# Nanobody mutations at a mixed nonpolar and charged site on thioredoxin domain-containing protein 17

This site on thioredoxin domain-containing protein 17 posed a problem of mixed chemistry. Leucine and methionine side chains lay among glutamates, aspartates and lysines, so a binder had to cover nonpolar surface without stranding the neighboring charges away from water or a polar partner.

Target sequence: MAHYEEVNVRGYDEFCQAVSERKGKDIFAYFSGDKDASGKSWCPDCVTAEPIVRGQMSHLPEGSVFIYCQVGERAYWKDSTNAFKKTLKLSGVPTLLRYGTPQKLVEEECFKADLVRMMFTED

Starting nanobody: QVQLQESGGGLVQPGGSLRLSCAASGSDLSGSNMGWYRQAPGKQREPVAISSSDGIPFYAEPVKGRFTISRDNAQNKVYLQMNSLKPEDTAVYYCWLWEGGSKKESWGQGTQVTVSS

The predicted pose of the binder on its target:
């Protein structure tokens, strides 16, 4: 059984704190538009991608970290000066990336379970 | 319509090498995911090597360190350099393209790779 830590954060500052507390670990981060009170994201692609990404999490490396990050409200995300776009250079949501590497899957790329699994198993 | 044409398959001895090529036509493929799947007899088609939309390579575990994917966006081609081939690499290899924006998957006809002494 693969043992990984799941961390749920919202906003850029919480994301950065979670990363800083886990230096030296394999960190995979999933960025999604905020969920409403019913648990549904404002981002339709994020709603589609999440079960696909979660379906592959058994392939995460032993001792790795999975950070689930809500990026904020739709209006915040559409502001091109938001910290995720400026500092992390995110171009869209959802994004699944391996932190500290160039490996990432953006938007509809997250719909392909084979790509997600390869991301989790690629070293 | 995107069309994919593979070449470079064949019979090779264990430990040998082959280079597969896939030419894509019908659109500008910069920004698309391209790569290779394979299917051995009686098995499901599985991903082998994929170059993401940003050109970042991903490899299936059994081929890491032995296979190298590359792409030439100017010629709309993707290549698979296959080194240190093993009998278990025997399969039909398919060129694959994923156009994320249109959510369209395209496949080549396949090329047979046989690794046998």
């Amino acid at each position: 059984m693969a043992h990984y830590e799941e961390v749920n954060v919202r906003g850029y500052d919480e994301f950065c704190q979670a990363v800083s507390e886990r230096k030296g670990k394999d960190i995979f981060a999933y960025f999604s538009g905020d969920k409403d009170a019913s648990g549904k994201s404002w981002c339709p692609d994020c709603v589609t991608a999440e079960p696909i990404v979660r379906g592959q999490m058994s392939h995460l490396p032993e001792g790795s970290v999975f950070i689930y990050c809500q990026v904020g409200e739709r209006a915040y995300w559409k502001d091109s000066t938001n910290a995720f776009k400026k500092t992390l250079k995110l171009s869209g949501v959802p994004t699944l990336l391996r932190y500290g590497t160039p490996q990432k899957l953006v938007e509809e790329e997250c719909f392909k379970a084979d790509l997600v699994r390869m991301m989790f198993t690629e070293d | 319509q995107v069309q994919l044409q593979e070449s470079g398959g064949g019979l090779v001895q264990p430990g040998g090498s082959l280079r597969l090529s896939c030419a894509a036509s019908g659109s500008d493929l910069s920004g698309s995911n391209m790569g290779w799947y394979r299917q051995a007899p009686g098995k499901q088609r599985e991903p082998v090597a994929i170059s993401s939309s940003d050109g970042i390579p991903f490899y299936a575990e059994p081929v890491k360190g032995r296979f190298t994917i590359s792409r030439d966006n100017a010629q709309n081609k993707v290549y698979l350099q296959m080194n240190s081939l093993k009998p278990e690499d025997t399969a039909v290899y398919y060129c694959w393209l994923w156009e994320g924006g249109s959510k369209k998957e395209s496949w080549g006809q396949g090329t047979q790779v046989t690794v046998s002494s």

Each trial mutated the best design so far, called the working design, and was compared with it. Every structure, gain, loss and neutral effect described here was estimated by computation, not measured. Residues are numbered sequentially along each chain, not by an antibody scheme.

## Trial 1: F58L and G100P

Binder F58 in CDR2 lay against target Q103, L105, M118 and M119, while G100 in CDR3 grazed target E108. Mutating both gave a poorer predicted binder. No reliable binding pose emerged, so contacts could not assign the loss to either mutation.

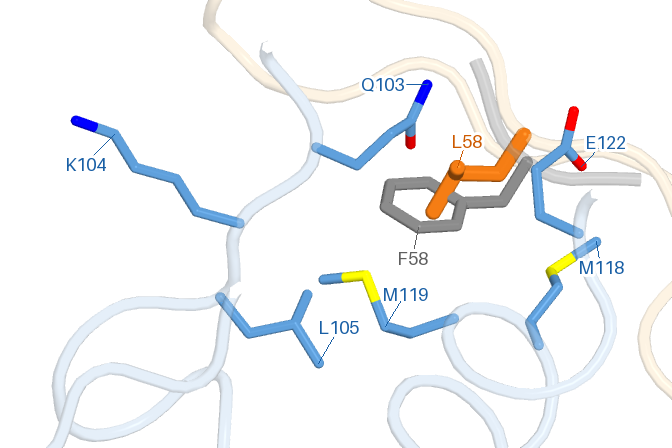
F58L near target Q103, L105, M118 and M119, with the old side chain gray, the new one orange and target residues blue. Only one of the repeated predictions is pictured each time, with dashes for its possible hydrogen bonds; the text goes by what most predictions agree on, which may be fewer bonds.

## Trial 2: Y59M

Binder Y59 in CDR2 hydrogen-bonded to target E122 through its backbone. With methionine, the modelled interface was essentially unchanged, and the starting design was retained. The bond persisted, presumably because it did not require the ring.

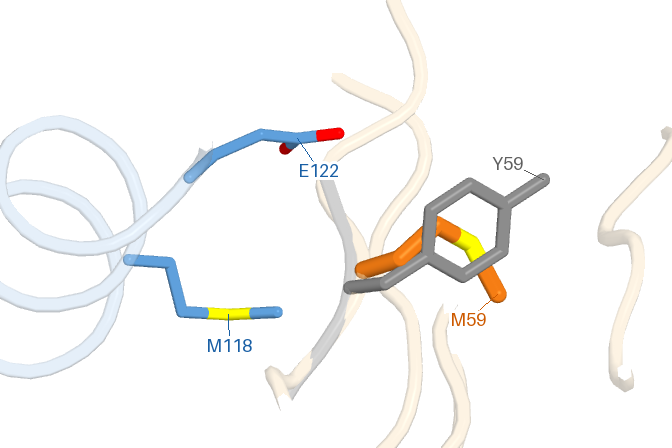
Y59M beside target M118 and E122.

## Trial 3: G100K

Lysine replaced binder G100, which had only marginal contact with target E108. The mutation was predicted to stabilize the complex and entered the working design. K100 itself still only grazed E108, but the backbone of binder G101 gained a hydrogen bond to it. Lysine may have restrained the loop while complementing the acidic surface.

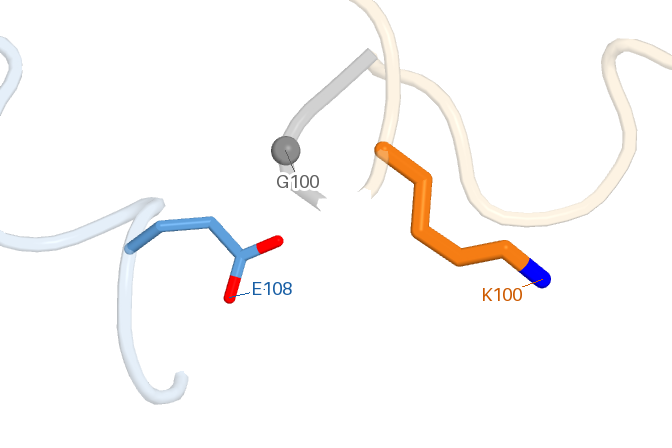
G100K beside target E108.

## Trial 4: S53A

Binder S53 in CDR2 hydrogen-bonded to target E109 through both backbone and side chain. Alanine made little difference to predicted binding and was not adopted. The backbone bond remained, and binder I56 and W98 gained packing against target K104 and E108, respectively, perhaps offsetting the lost hydroxyl.

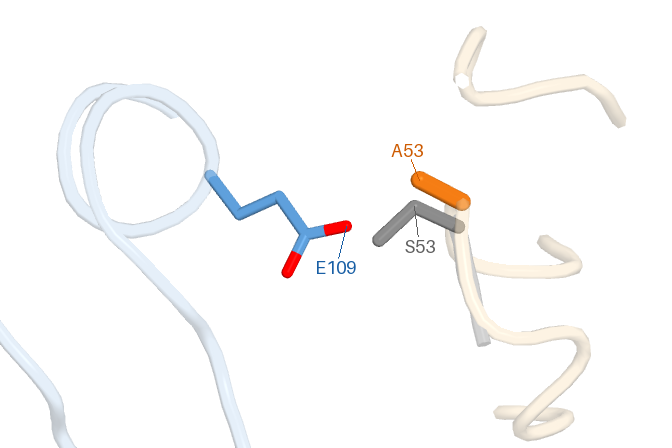
S53A beside target E109.

## Trial 5: F58L

Leucine alone replaced the binder ring that covered target Q103, L105, M118 and M119. The variant was expected to be a much weaker binder. It could not be placed reliably on the target, suggesting that this background depended on the ring's broad coverage.

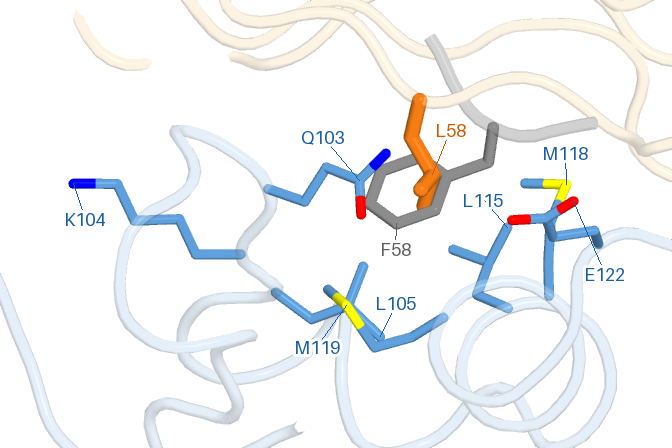
F58L among target Q103, L105, M118 and M119.

## Trial 6: S53A and G55S

These CDR2 mutations removed the hydroxyl bonded to target E109 and replaced a glycine that had no consistent target contact. Together they were predicted to destabilize the complex severely, leaving its pose uncertain. Because S53A alone had been neutral, G55S was implicated, by itself or in combination. The loop may have needed a backbone shape that glycine adopts easily.

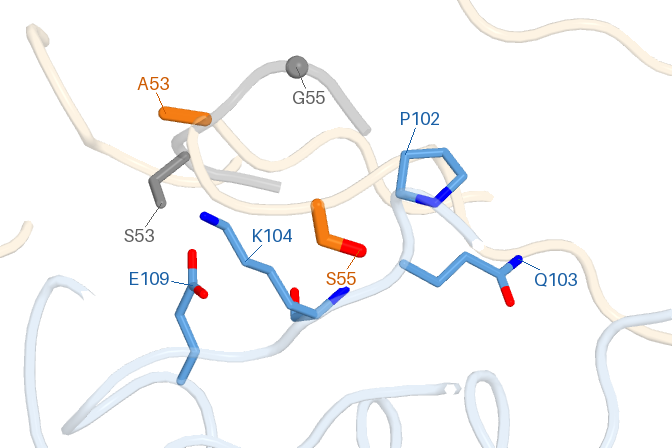
G55S and S53A, superimposed on the earlier design's pose, near target P102, Q103, K104 and E109.

## Trial 7: S52T and F58L

Binder S52 in CDR2 lightly touched target E109, and F58 still covered target Q103, L105, M118 and M119. With both mutated, the modelled interface improved, and the pair was carried forward.

L58 packed against the two methionines, while T52 brushed target K104, L105 and E109. Binder I56 and W98 gained packing, and binder E61 no longer lay near the like-charged target D123. Only S52T separated this variant from trial 5, so threonine evidently made leucine acceptable, possibly by supplying bulk near target L105. Whether leucine itself helped remained unknown.

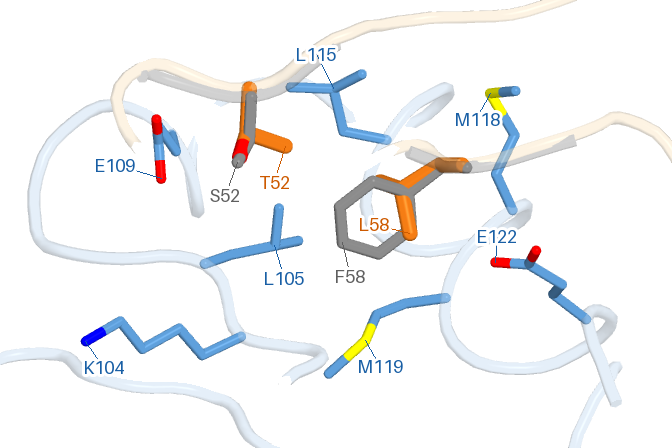
F58L and S52T near target K104, L105, E109, M118 and M119.

## Trial 8: Y59I

In the new working design, binder Y59 only skimmed target M118 and E122. The isoleucine variant was neither a better nor a poorer predicted binder, and tyrosine stayed. I59 kept just a faint contact with M118, consistent with a peripheral side chain.

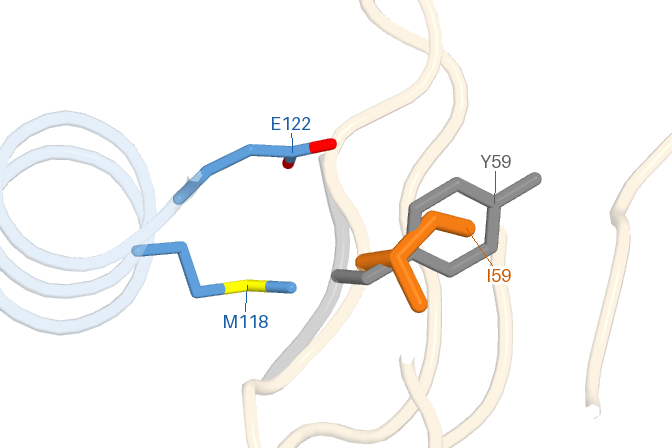
Y59I beside target M118 and E122.

## Trial 9: W98F

Binder W98 in CDR3 rested on target E108, E109 and K112. Phenylalanine left the predicted stability of the complex about the same and was not kept. It packed against E108 and K112, suggesting that a smaller ring supplied most of the useful surface.

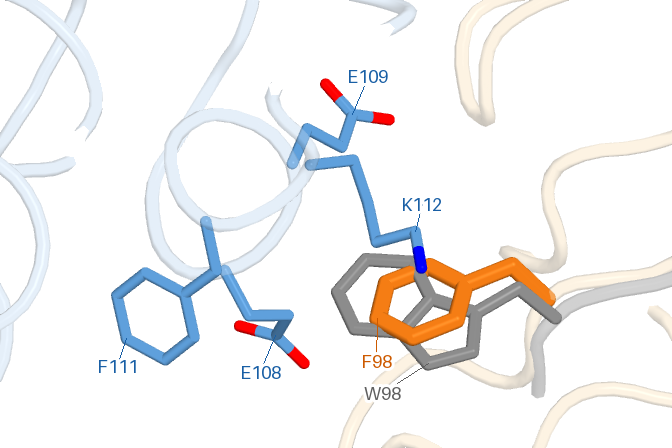
W98F near target E108, E109, F111 and K112.

## Trial 10: I56S and P57K

In CDR2, I56 packed against target P102, Q103 and K104, and P57 grazed target Q103 and E122. The modelled interface deteriorated sharply when both were replaced.

S56 hydrogen-bonded to the target backbone at P102 and K104, and the K57 backbone bonded to Q103. However, binder D54 lost its salt bridge with target K104 and approached the like-charged target E109. The new bonds probably could not repay these changes and the loss of isoleucine's bulk or proline's rigidity.

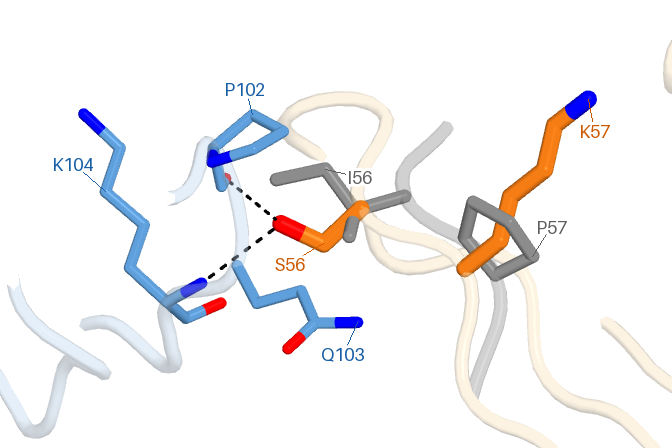
I56S and P57K beside target P102, Q103 and K104.

## Trial 11: Y59S and G101L

Binder Y59 lightly touched target M118 and E122, while the G101 backbone in CDR3 bonded to target E108. The double mutant was a far poorer predicted binder. S59 formed a backbone hydrogen bond to E122, but L101 had no lasting target contact. Losing the E108 bond was a plausible cause, although removal of the tyrosine could also have contributed.

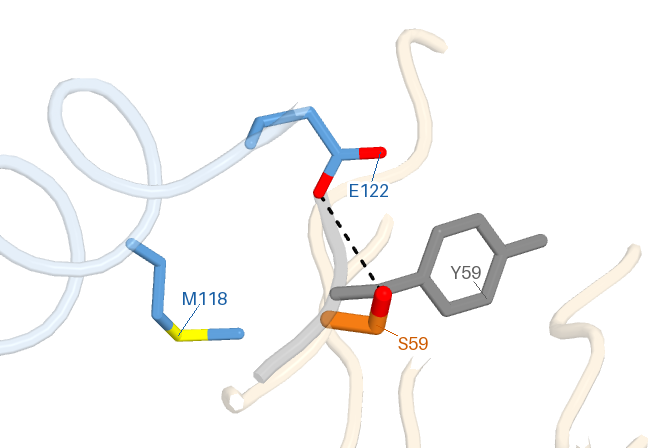
Y59S beside target M118 and E122.

## Trial 12: I50R

Binder I50 in CDR2 sat against target L115 and M118. Arginine was predicted to destabilize the complex greatly. No dependable pose was obtained, but a long, charged side chain would probably be costly to bury against this nonpolar patch.

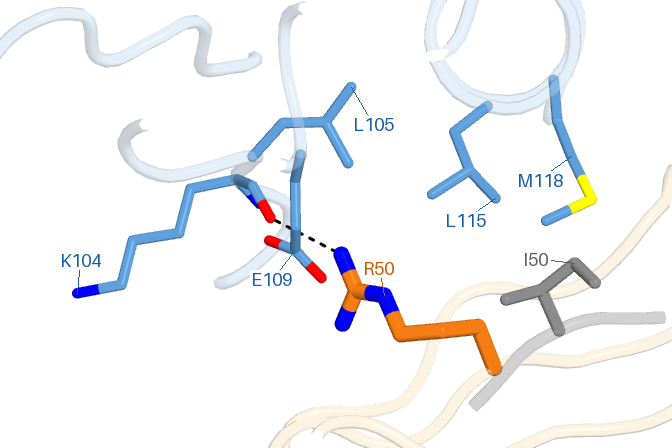
I50R near target L105, E109, L115 and M118.

## Trial 13: N33R

Arginine replaced binder N33, a CDR1 residue packed against target E109. A much weaker binder was expected as a result. R33 nevertheless formed a salt bridge with E109, and binder K103 formed another with target D45, while binder I56 lost its packing on target K104. These contacts did not readily explain so large a decline, though crowding or the cost of shedding water might have.

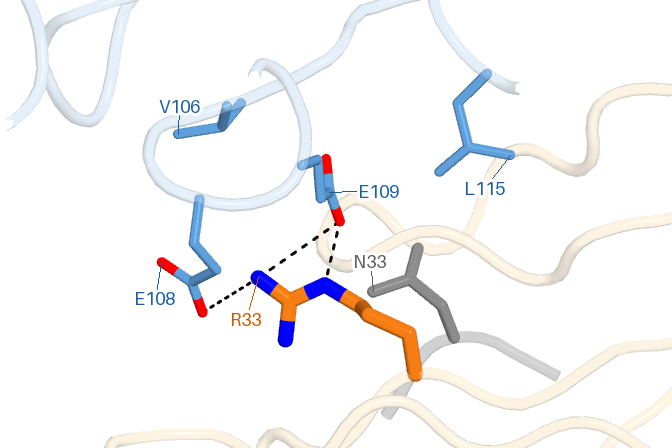
N33R near target V106, E108, E109 and L115.

## Trial 14: N33V

The same asparagine, lying against target E109, was next changed to valine. This gave a better predicted binder, which became the working design. V33 kept the E109 contact, binder W96 gained packing on target K112, and binder K100 reached E109. A compact nonpolar side chain may have suited the glutamate's carbon stem and let CDR3 settle closer.

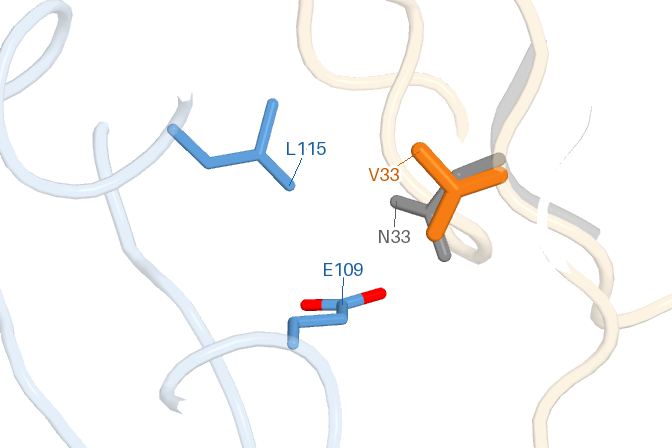
N33V beside target E109 and L115.

## Trial 15: S53A and W98F

Binder S53 still bonded to target E109 through backbone and hydroxyl, while W98 now packed only against target K112. The combined mutations were predicted to stabilize the complex, and both were kept.

A53 preserved the backbone bond, and F98 contacted target E108 and K112. Binder W96 and K103 gained packing on target L115 and E108, respectively, and binder K100 hydrogen-bonded to the backbone of target V106. The smaller side chains may have allowed a closer fit. Each mutation had been neutral in an earlier design, so the gain apparently depended on their pairing or on the changed background.

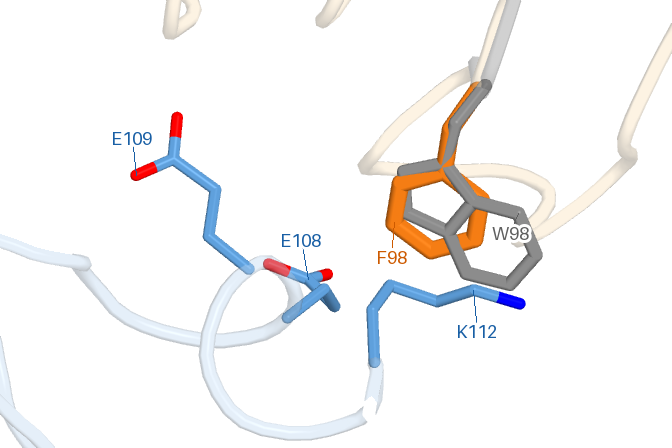
W98F beside target E108, E109 and K112.

## Trial 16: A53L and Y59D

Binder A53 and Y59 now made backbone hydrogen bonds to target E109 and E122, respectively. With leucine and aspartate in their places, the modelled interface deteriorated. L53 kept its bond, but D59 lost its own and placed a negative charge near E122. Repulsion was a likely contributor, although leucine's bulk could also have mattered, and binder K100 no longer packed against target E109.

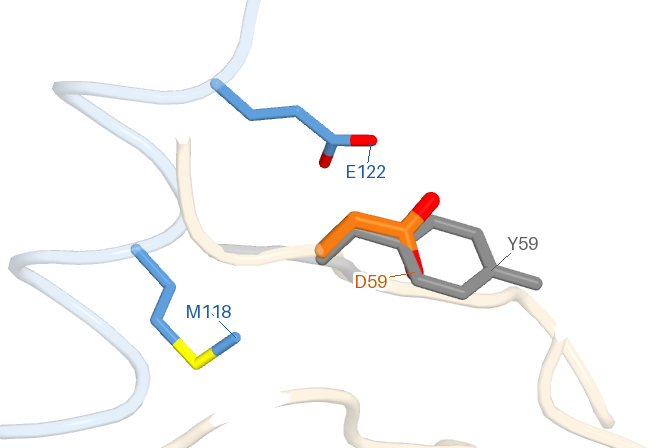
Y59D beside target M118 and E122.

## Trial 17: I50L and F98L

Leucine replaced both binder I50, which contacted target L115 and M118, and binder F98, which contacted target E108 and K112. The variant was expected to be a far weaker binder. L50 kept the same partners, whereas L98 retained only K112. The contacts of binder W96 with target L115 and binder K100 with target V106 also disappeared. Shape therefore seemed to matter beyond hydrophobicity, though the two mutations could not be separated.

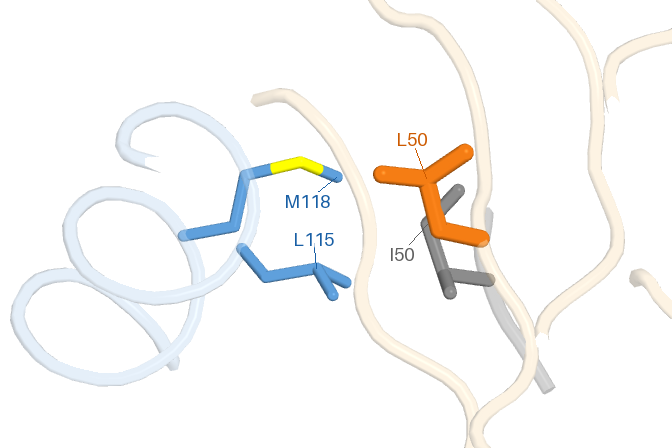
I50L beside target L115 and M118.

## Trial 18: Y59S and F98R

The backbone of binder Y59 bonded to target E122, and the F98 ring lay on target E108 and K112. Replacing both was predicted to destabilize the complex substantially, so the working design stood. S59 merely brushed target M118, while R98 traded the ring's packing for a hydrogen bond to the E108 backbone. Binder K64, W96 and K100 also lost contacts, suggesting that the fit loosened around both mutations.

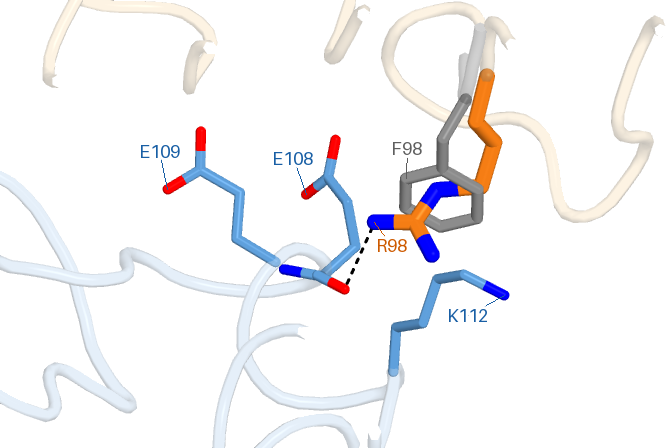
F98R beside target E108, E109 and K112.

## The final design: N33V, S52T, S53A, F58L, W98F and G100K

The best design overall came from trial 15. It was a far better predicted binder than the starting nanobody, and its interface was modelled with confidence.

Final sequence: QVQLQESGGGLVQPGGSLRLSCAASGSDLSGSVMGWYRQAPGKQREPVAISTADGIPLYAEPVKGRFTISRDNAQNKVYLQMNSLKPEDTAVYYCWLFEKGSKKESWGQGTQVTVSS

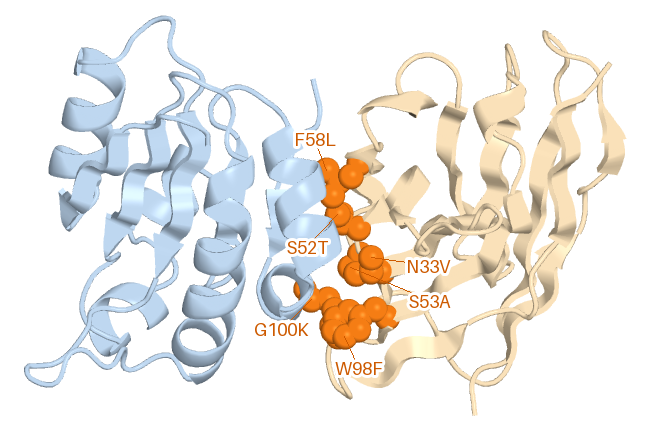
The final complex, with the target pale blue, the binder pale orange and side chains that differ from the start as orange spheres.

## What this target wants from a binder

The predictions favored a closely fitted nonpolar center. Binder I50 covered target L115 and M118, binder L58 covered target Q103, M118 and M119, and binder I56 met target P102 and K104. Leucine at 58 was favored only alongside T52. Near target E108, E109 and K112, the preferred binder residues were a compact valine at 33 and an aromatic ring at 98, best as phenylalanine paired with alanine at 53.

Polar contacts surrounded this center. Binder positions 53 and 59 bonded through their backbones, and 59 tolerated methionine or isoleucine. Binder K100 formed a salt bridge with target E107 and a hydrogen bond to the backbone of target V106. Among untested binder residues, K64 and E105 paired with target E122 and K112, respectively, while Y37, P47, W96 and K103 added packing.

The predictions disfavored arginine at binder positions 33 and 50. They also disfavored combinations that replaced binder G55 or G101, made 56 and 57 polar, removed the ring at 98, or placed an acid beside target E122. Added hydrogen bonds and salt bridges did not by themselves make a better predicted binder, and were favored where the surrounding packing was preserved.